Student: Here is the target, a gamma-glutamylcyclotransferase AIG2-like domain-containing protein from Methylacidiphilum: MLYFAYGSNMDWNLMRRKCPSTRFFCRALLDRYKLVVARQSSLWKCGVFGVIPEEKSQVWGVIYEISPFELGKLDVSEEYDPLNPTPSCQRKECLVYKEGDNNYPLTVFSYFPEVSPNPPPLSIEYINKVISGAHYWHLPKNYIASLNRLLPQCPPPSREQKG

And here is the starting minibinder, 63 residues long: MLSPSEQSEVLAEIAILRDLLARLDQSPIDPEQKRRRRKQWAAYLRGLEREARENGLGEEIAQ

Computed backbone of the complex, before any changes:
Amino acid sequence: MLYFAYGSNMDWNLMRRKCPSTRFFCRALLDRYKLVVARQSSLWKCGVFGVIPEEKSQVWGVIYEISPFELGKLDVSEEYDPLNPTPSCQRKECLVYKEGDNNYPLTVFSYFPEVSPNPPPLSIEYINKVISGAHYWHLPKNYIASLNRLLPQCPPPSREQKG
Amino acid sequence: MLSPSEQSEVLAEIAILRDLLARLDQSPIDPEQKRRRRKQWAAYLRGLEREARENGLGEEIAQ
């Protein structure tokens, strides 16, 4: 099964620990979507990334090949609840472009969390996993620069936020 | 050995999996998918529980 990761699961150490059978397939581009802070994560205890339709924007990520036997682990990691008839995160197919090449469309699956009106901020820990993955897989430099620009916007550690 | 943040994540994942497994039998999903989900989640839960015990979290997961 081909899985498109654009958040913290781009971090190879994190992904391999969750899904040991995972193989890297390629870098890929989700066209006409914008990366946004979507919602609170109970696992990360901060805001996490999602994507929304946006004609002039693009989201880079990676495609992993995963075993169907590890899908249940991936669903938990992405906080997708398949037992909820109206889940706040959707697991669905999407079209991406291998290496950003318009001549190589791929149908893959990914996770689409519902976007809250006022999501909490990212944490430094969360965004560092995303940036680490982006560097490891050599995503485009301009894309990595856009991720790095979000670091100053993450709240500094405080007594109220240390927990 | 897990860092403190990784330990917190493992405990949160265990709680999620226990809730999913507790709700699975009464779920209206297709029986074949129910069987696959049970197998996947139970194996994952056993692995996380083992990891938690190896990191001194045995009492935290006993509940």

Where do they meet?

Tutor: Mainly along the target's helical stretch from P68 to S77 and its loop residues L43, D81, P82 and L83, with K45 and R91 nearby. The binder touches this site with two helices. Every structure and outcome here is computed, and none is measured. Each candidate mutates the baseline, meaning the best binder so far.

Student: Does R37→E + Q40→D + W41→F gain or lose predicted affinity?

Tutor: It loses affinity. On the binder's second helix, positions 37 and 40 let go of target P82 and F69. Tryptophan spans target G72, P82 and L83, whereas the smaller phenylalanine reaches only G72. The lost packing probably matters.

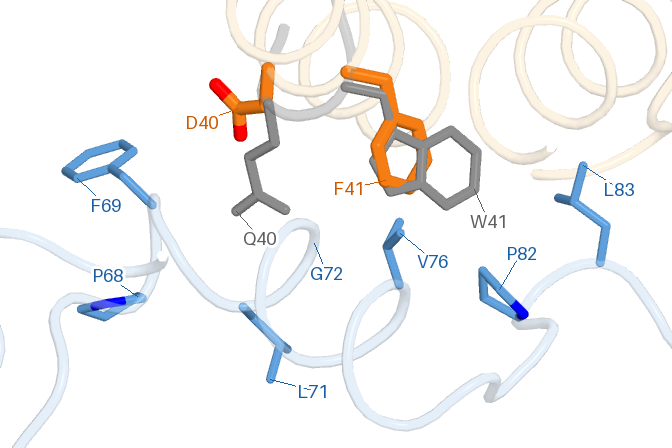
W41→F and Q40→D near target F69, G72, P82 and L83, with old side chains gray, new ones orange and target residues blue. In every panel, a dashed line is a polar contact in that particular model; the discussion ignores those that don't recur across predictions.

Student: Is the target predicted to be bound less tightly after R23→V + R37→I + W41→I?

Tutor: Yes, much less, with no reliable placement. Valine cannot replace the first helix's salt bridge from R23 to target D81, and isoleucines may be too short to cover the target's P82 loop.

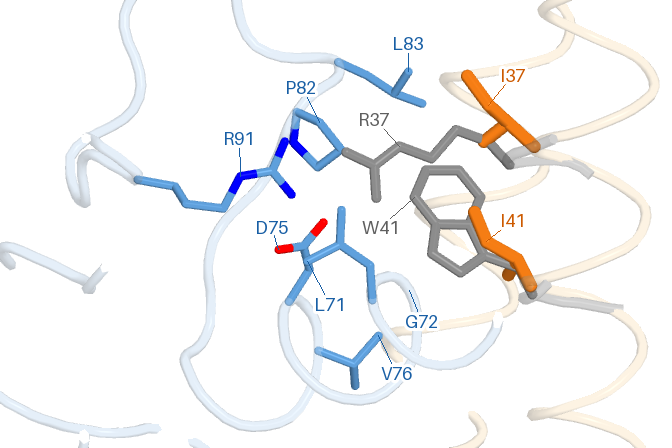
R37→I and W41→I, overlaid on the baseline pose near target G72, P82 and L83.

Student: Is I16→Y + R23→V + Y44→F predicted to be better, worse or tied?

Tutor: Far worse, and its position is uncertain. The bridge to target D81 is again removed. Tyrosine may crowd the spot where I16 meets target L43 and V76, while position 44, beside target K73 and V76, loses its hydroxyl.

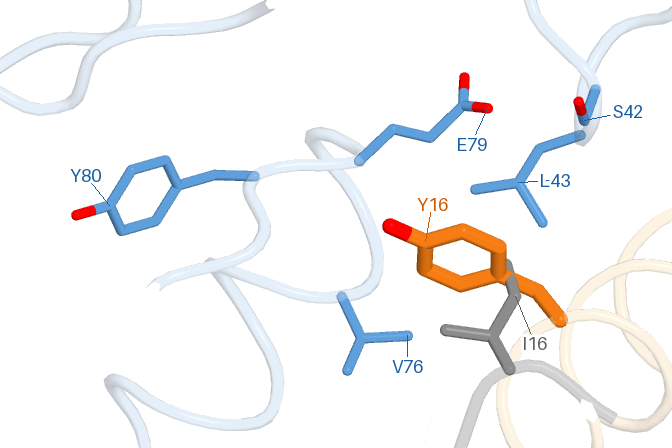
I16→Y near target L43, V76 and E79.

Student: Which way does predicted affinity move with L24→I + Q40→Y + W41→R?

Tutor: Sharply down, with no trustworthy pose. The baseline residues contact target L83, F69 and the G72/P82/L83 patch respectively. Putting a charge in place of tryptophan on that nonpolar patch is a plausible cause.

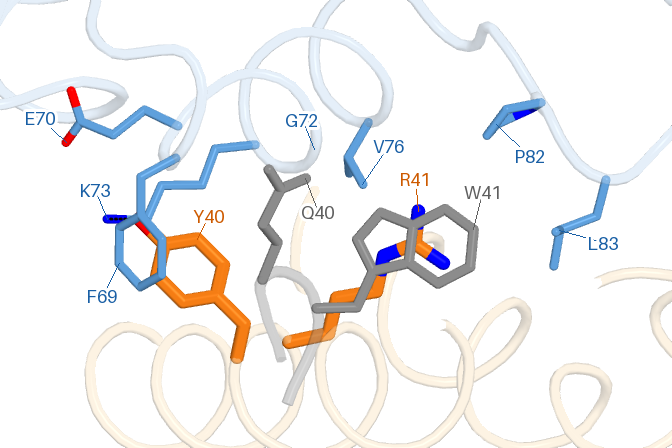
W41→R and Q40→Y near target F69, G72, P82 and L83.

Student: Should we expect looser binding after I16→N + L24→G?

Tutor: Yes, much looser, and the binder finds no clear position. Polar asparagine is a poor match for target L43 and V76. Glycine leaves no side chain for target L83 and may weaken the first helix.

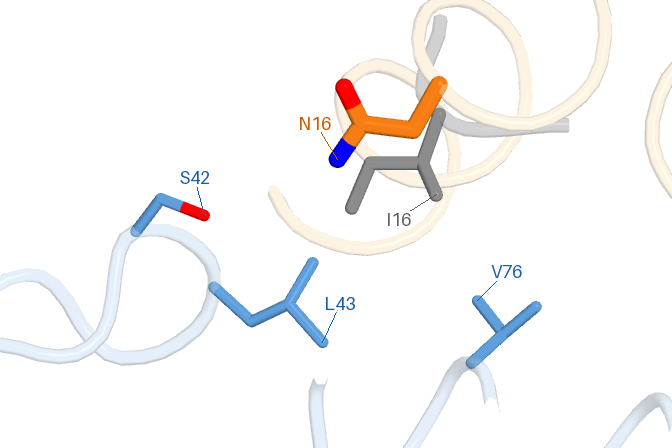
I16→N, overlaid on the baseline pose near target L43 and V76.

Student: How would the predictions label L2→F + L20→D + E51→A?

Tutor: Far worse, with no dependable pose. L2 only grazes target R17, but E51 forms a salt bridge with it that alanine cannot. Aspartate also replaces a leucine resting on target L83, near acidic D81, which probably suits it poorly.

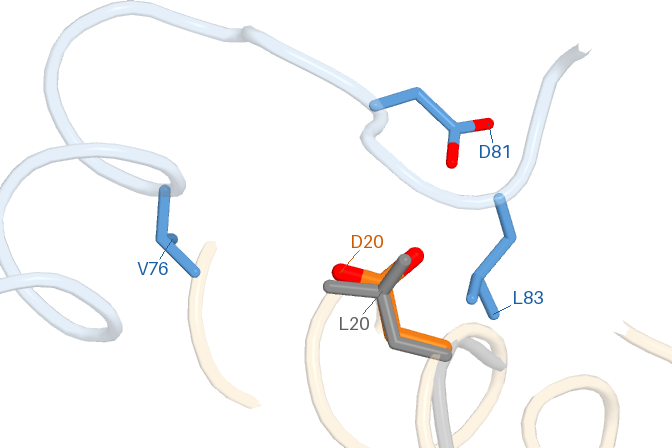
L20→D, overlaid on the baseline pose near target V76, D81 and L83.

Student: Does E13→W + R23→M + R37→P raise or lower predicted affinity?

Tutor: It lowers it greatly, leaving the placement unresolved. Tryptophan adds bulk where E13 touches target V76, methionine cannot pair with target D81, and proline may disrupt the helix facing target P82. Any could be responsible.

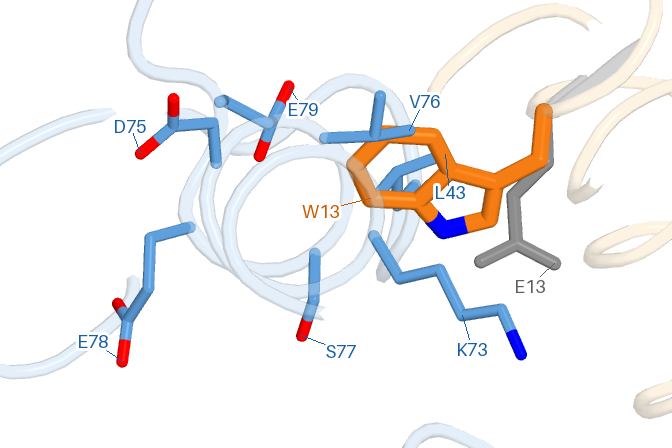
E13→W, overlaid on the baseline pose near target L43, V76 and S77.

Student: Is the modelled grip weaker after L2→F + S8→T + Q40→M?

Tutor: Yes, weaker. T8 packs more closely against target K45, but M40 shifts from target F69 to G72, and F2 finds no lasting partner. Binder R37 also leaves target P82, and binder E51 loses target R17. These losses seem to outweigh the gain.

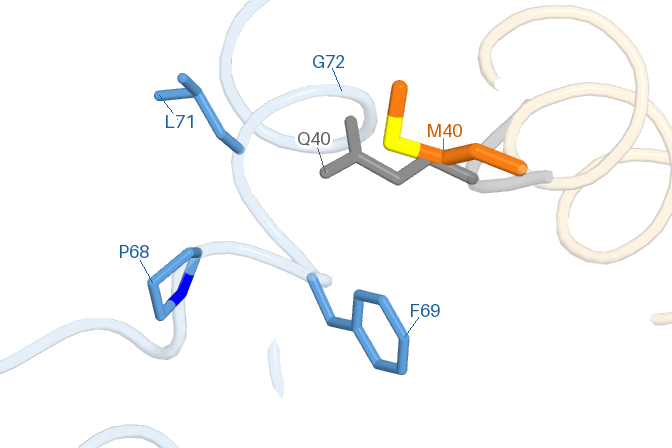
Q40→M near target F69 and G72.

Student: Better, worse or tied in the predictions for L24→I + G47→E?

Tutor: Better, so it becomes the baseline. Isoleucine keeps leucine's contact with target L83. On the second helix, G47 has no steady partner, while glutamate forms a salt bridge with target K73. That bridge is the likelier benefit, though neither mutation is tested alone.

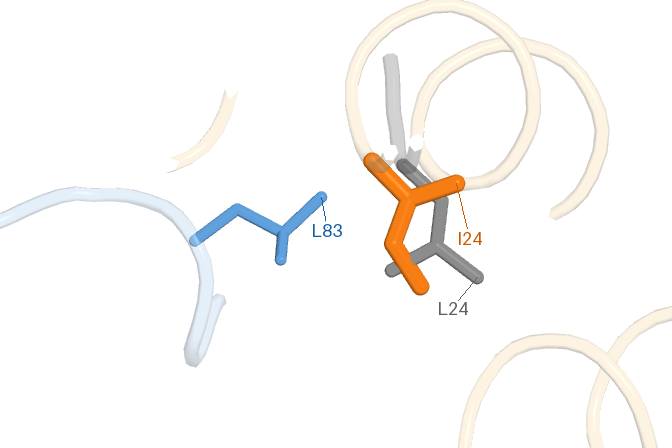
L24→I beside target L83.

Student: Is predicted affinity gained or lost with E6→K + E47→R?

Tutor: Lost. Arginine gives up the bridge to target K73, and K6 brings a positive charge near target R17. Binder E9 and E13 also lose contacts. Binder Q40 and W41 gain hydrogen bonds to the target backbone, apparently too little to offset the charge mismatches.

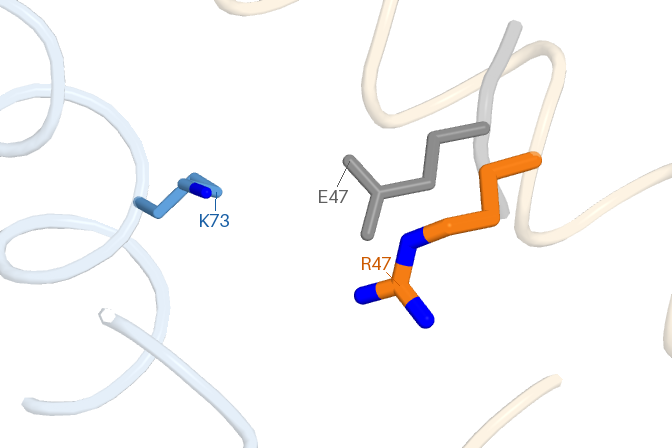
E47→R near target K73.

Student: Is binding expected to weaken after L17→A + I29→A + W41→Y?

Tutor: Yes, it weakens. A17 only brushes target V76, and Y41 moves onto V76, abandoning target G72, P82 and L83. In a binder loop, A29 settles against target L83, but binder L20 leaves it. The rearranged packing seems a poorer fit.

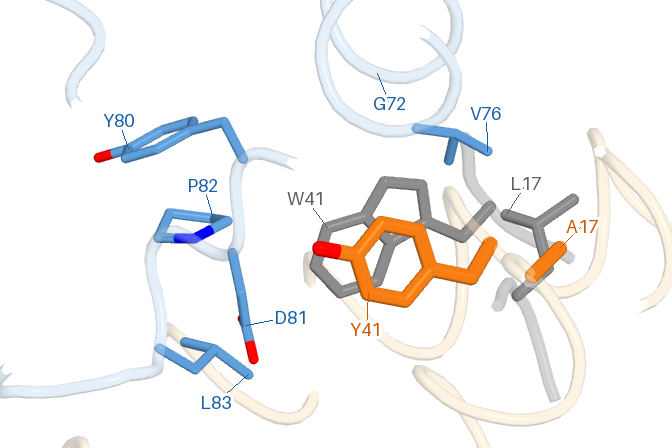
W41→Y and L17→A near target G72, V76, P82 and L83.

Student: What is the predicted verdict on E13→G + L17→A?

Tutor: Far worse, and the binder sits differently. Position 13 loses target L43 and V76, and position 17 loses V76. Trimming both side chains probably removes the first helix's foothold.

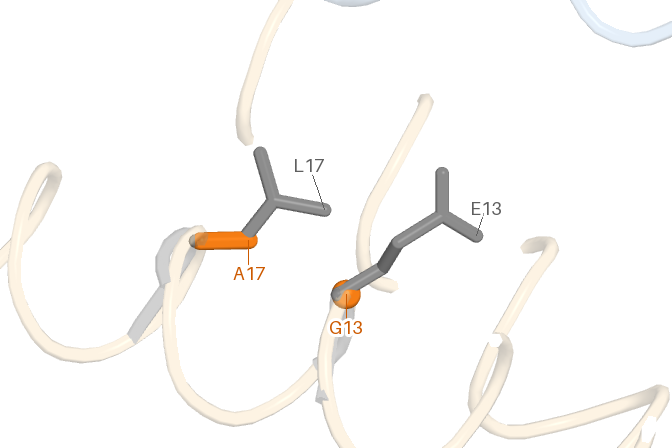
E13→G and L17→A, with the baseline binder overlaid on the candidate's pose.

Student: Does S8→D + I24→L + R37→Y lose or gain predicted affinity?

Tutor: It gains, and becomes the baseline. D8 turns a faint contact with target K45 into a salt bridge, and the restored L24 still meets target L83. R37 pairs with target D75 but sits near positive R91. Tyrosine hydrogen-bonds to D75 and keeps the packing on target P82 without that repulsion. Both new residues plausibly help, although binder E9 loses a bridge to target K18.

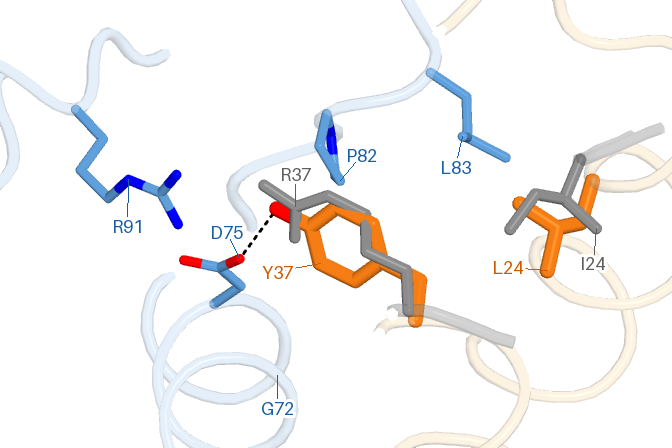
R37→Y and I24→L near target D75, P82, L83 and R91.

Student: Is the predicted hold looser after E13→K + K39→A + E51→K?

Tutor: No, tighter, so these mutations carry forward. In the baseline, E13 only skims target L43 and V76, whereas lysine's long chain lies against both and S77. Binder Y44 also picks up target V76. Position 39 has no steady partner either way, and K51 gives up the bridge to target R17. The added packing is the likeliest explanation.

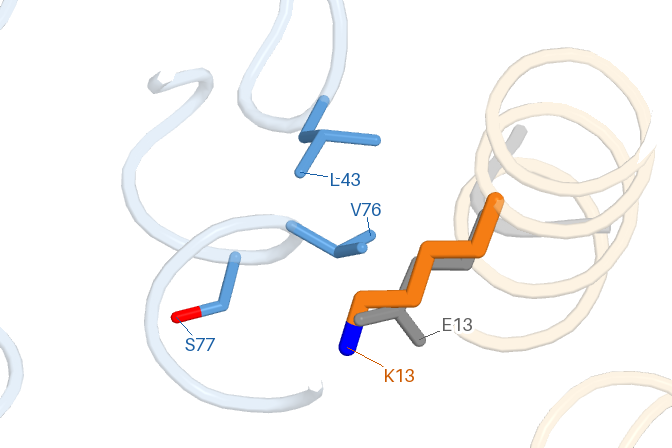
E13→K beside target L43, V76 and S77.

Student: How do the predictions rate Y37→S + Y44→E?

Tutor: Far worse. Y37 packs on target P82 and now hydrogen-bonds to both D75 and R91, and serine keeps none of this. E44 still touches target K73 but loses V76, without forming a salt bridge. The rings seem to supply reach and surface that these replacements lack.

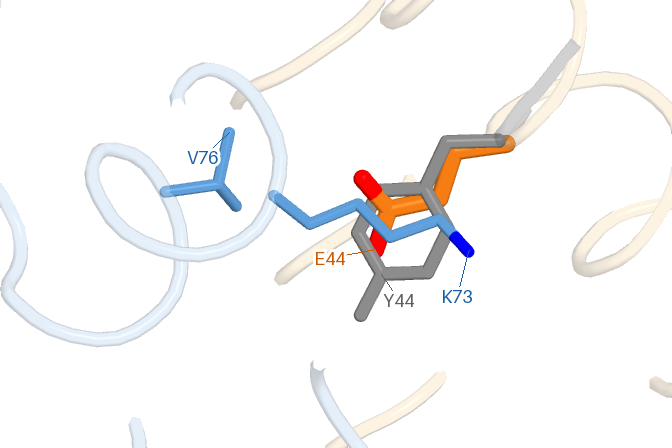
Y44→E near target K73 and V76.

Student: Does predicted affinity rise or fall with Y37→R + E47→G + K51→E?

Tutor: It falls steeply. R37 keeps target P82, but loses tyrosine's hydrogen bonds and faces the like charge of target R91. G47 drops the bridge to target K73, and binder W41 loses its hydrogen bond to target G72. E51 regains target R17, which apparently cannot compensate.

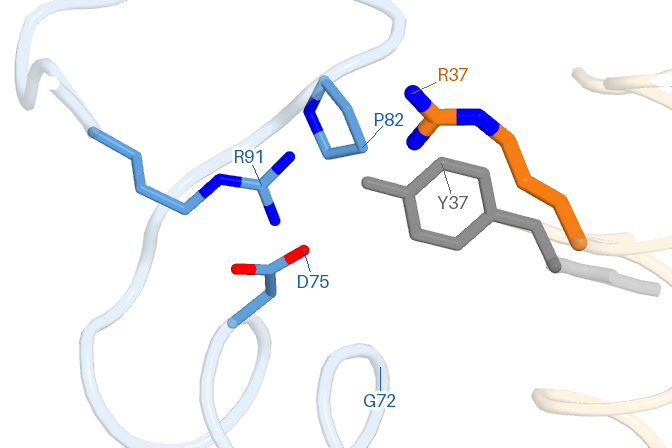
Y37→R near target D75, P82 and R91.

Student: Which design is best overall?

Tutor: The one carrying S8→D + E13→K + R37→Y + K39→A + G47→E + E51→K. It is predicted to bind far better than the start, with a confidently modelled interface: MLSPSEQDEVLAKIAILRDLLARLDQSPIDPEQKRRYRAQWAAYLRELERKARENGLGEEIAQ

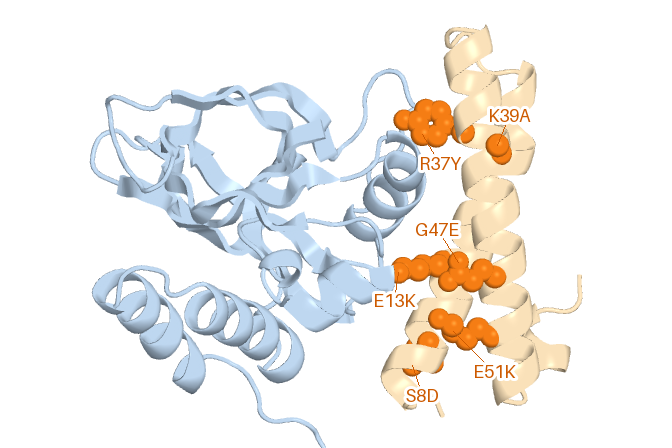
The final complex, with the target pale blue, the binder pale orange and side chains that differ from the start as orange spheres.

Student: What does this target want from a binder?

Tutor: The predictions favor a nonpolar center. Binder I16, L17 and the long chain of K13 cover target L43 and V76, while L20 and L24 meet target L83. Large aromatics suit the second helix: Y37 on target P82, with hydrogen bonds to D75 and R91, W41 across G72, P82 and L83, and Y44 on K73 and V76. Binder Q40 adds hydrogen bonds to the target backbone beside F69.

Around that center, they favor complementary charges: binder D8 with target K45, R23 with D81, and E47 with K73. They disfavor shrinking the central side chains, putting charges at binder positions 20, 41 or 44, and pointing positive residues at target K73 or R91. Since every candidate combines mutations, each single preference remains an inference.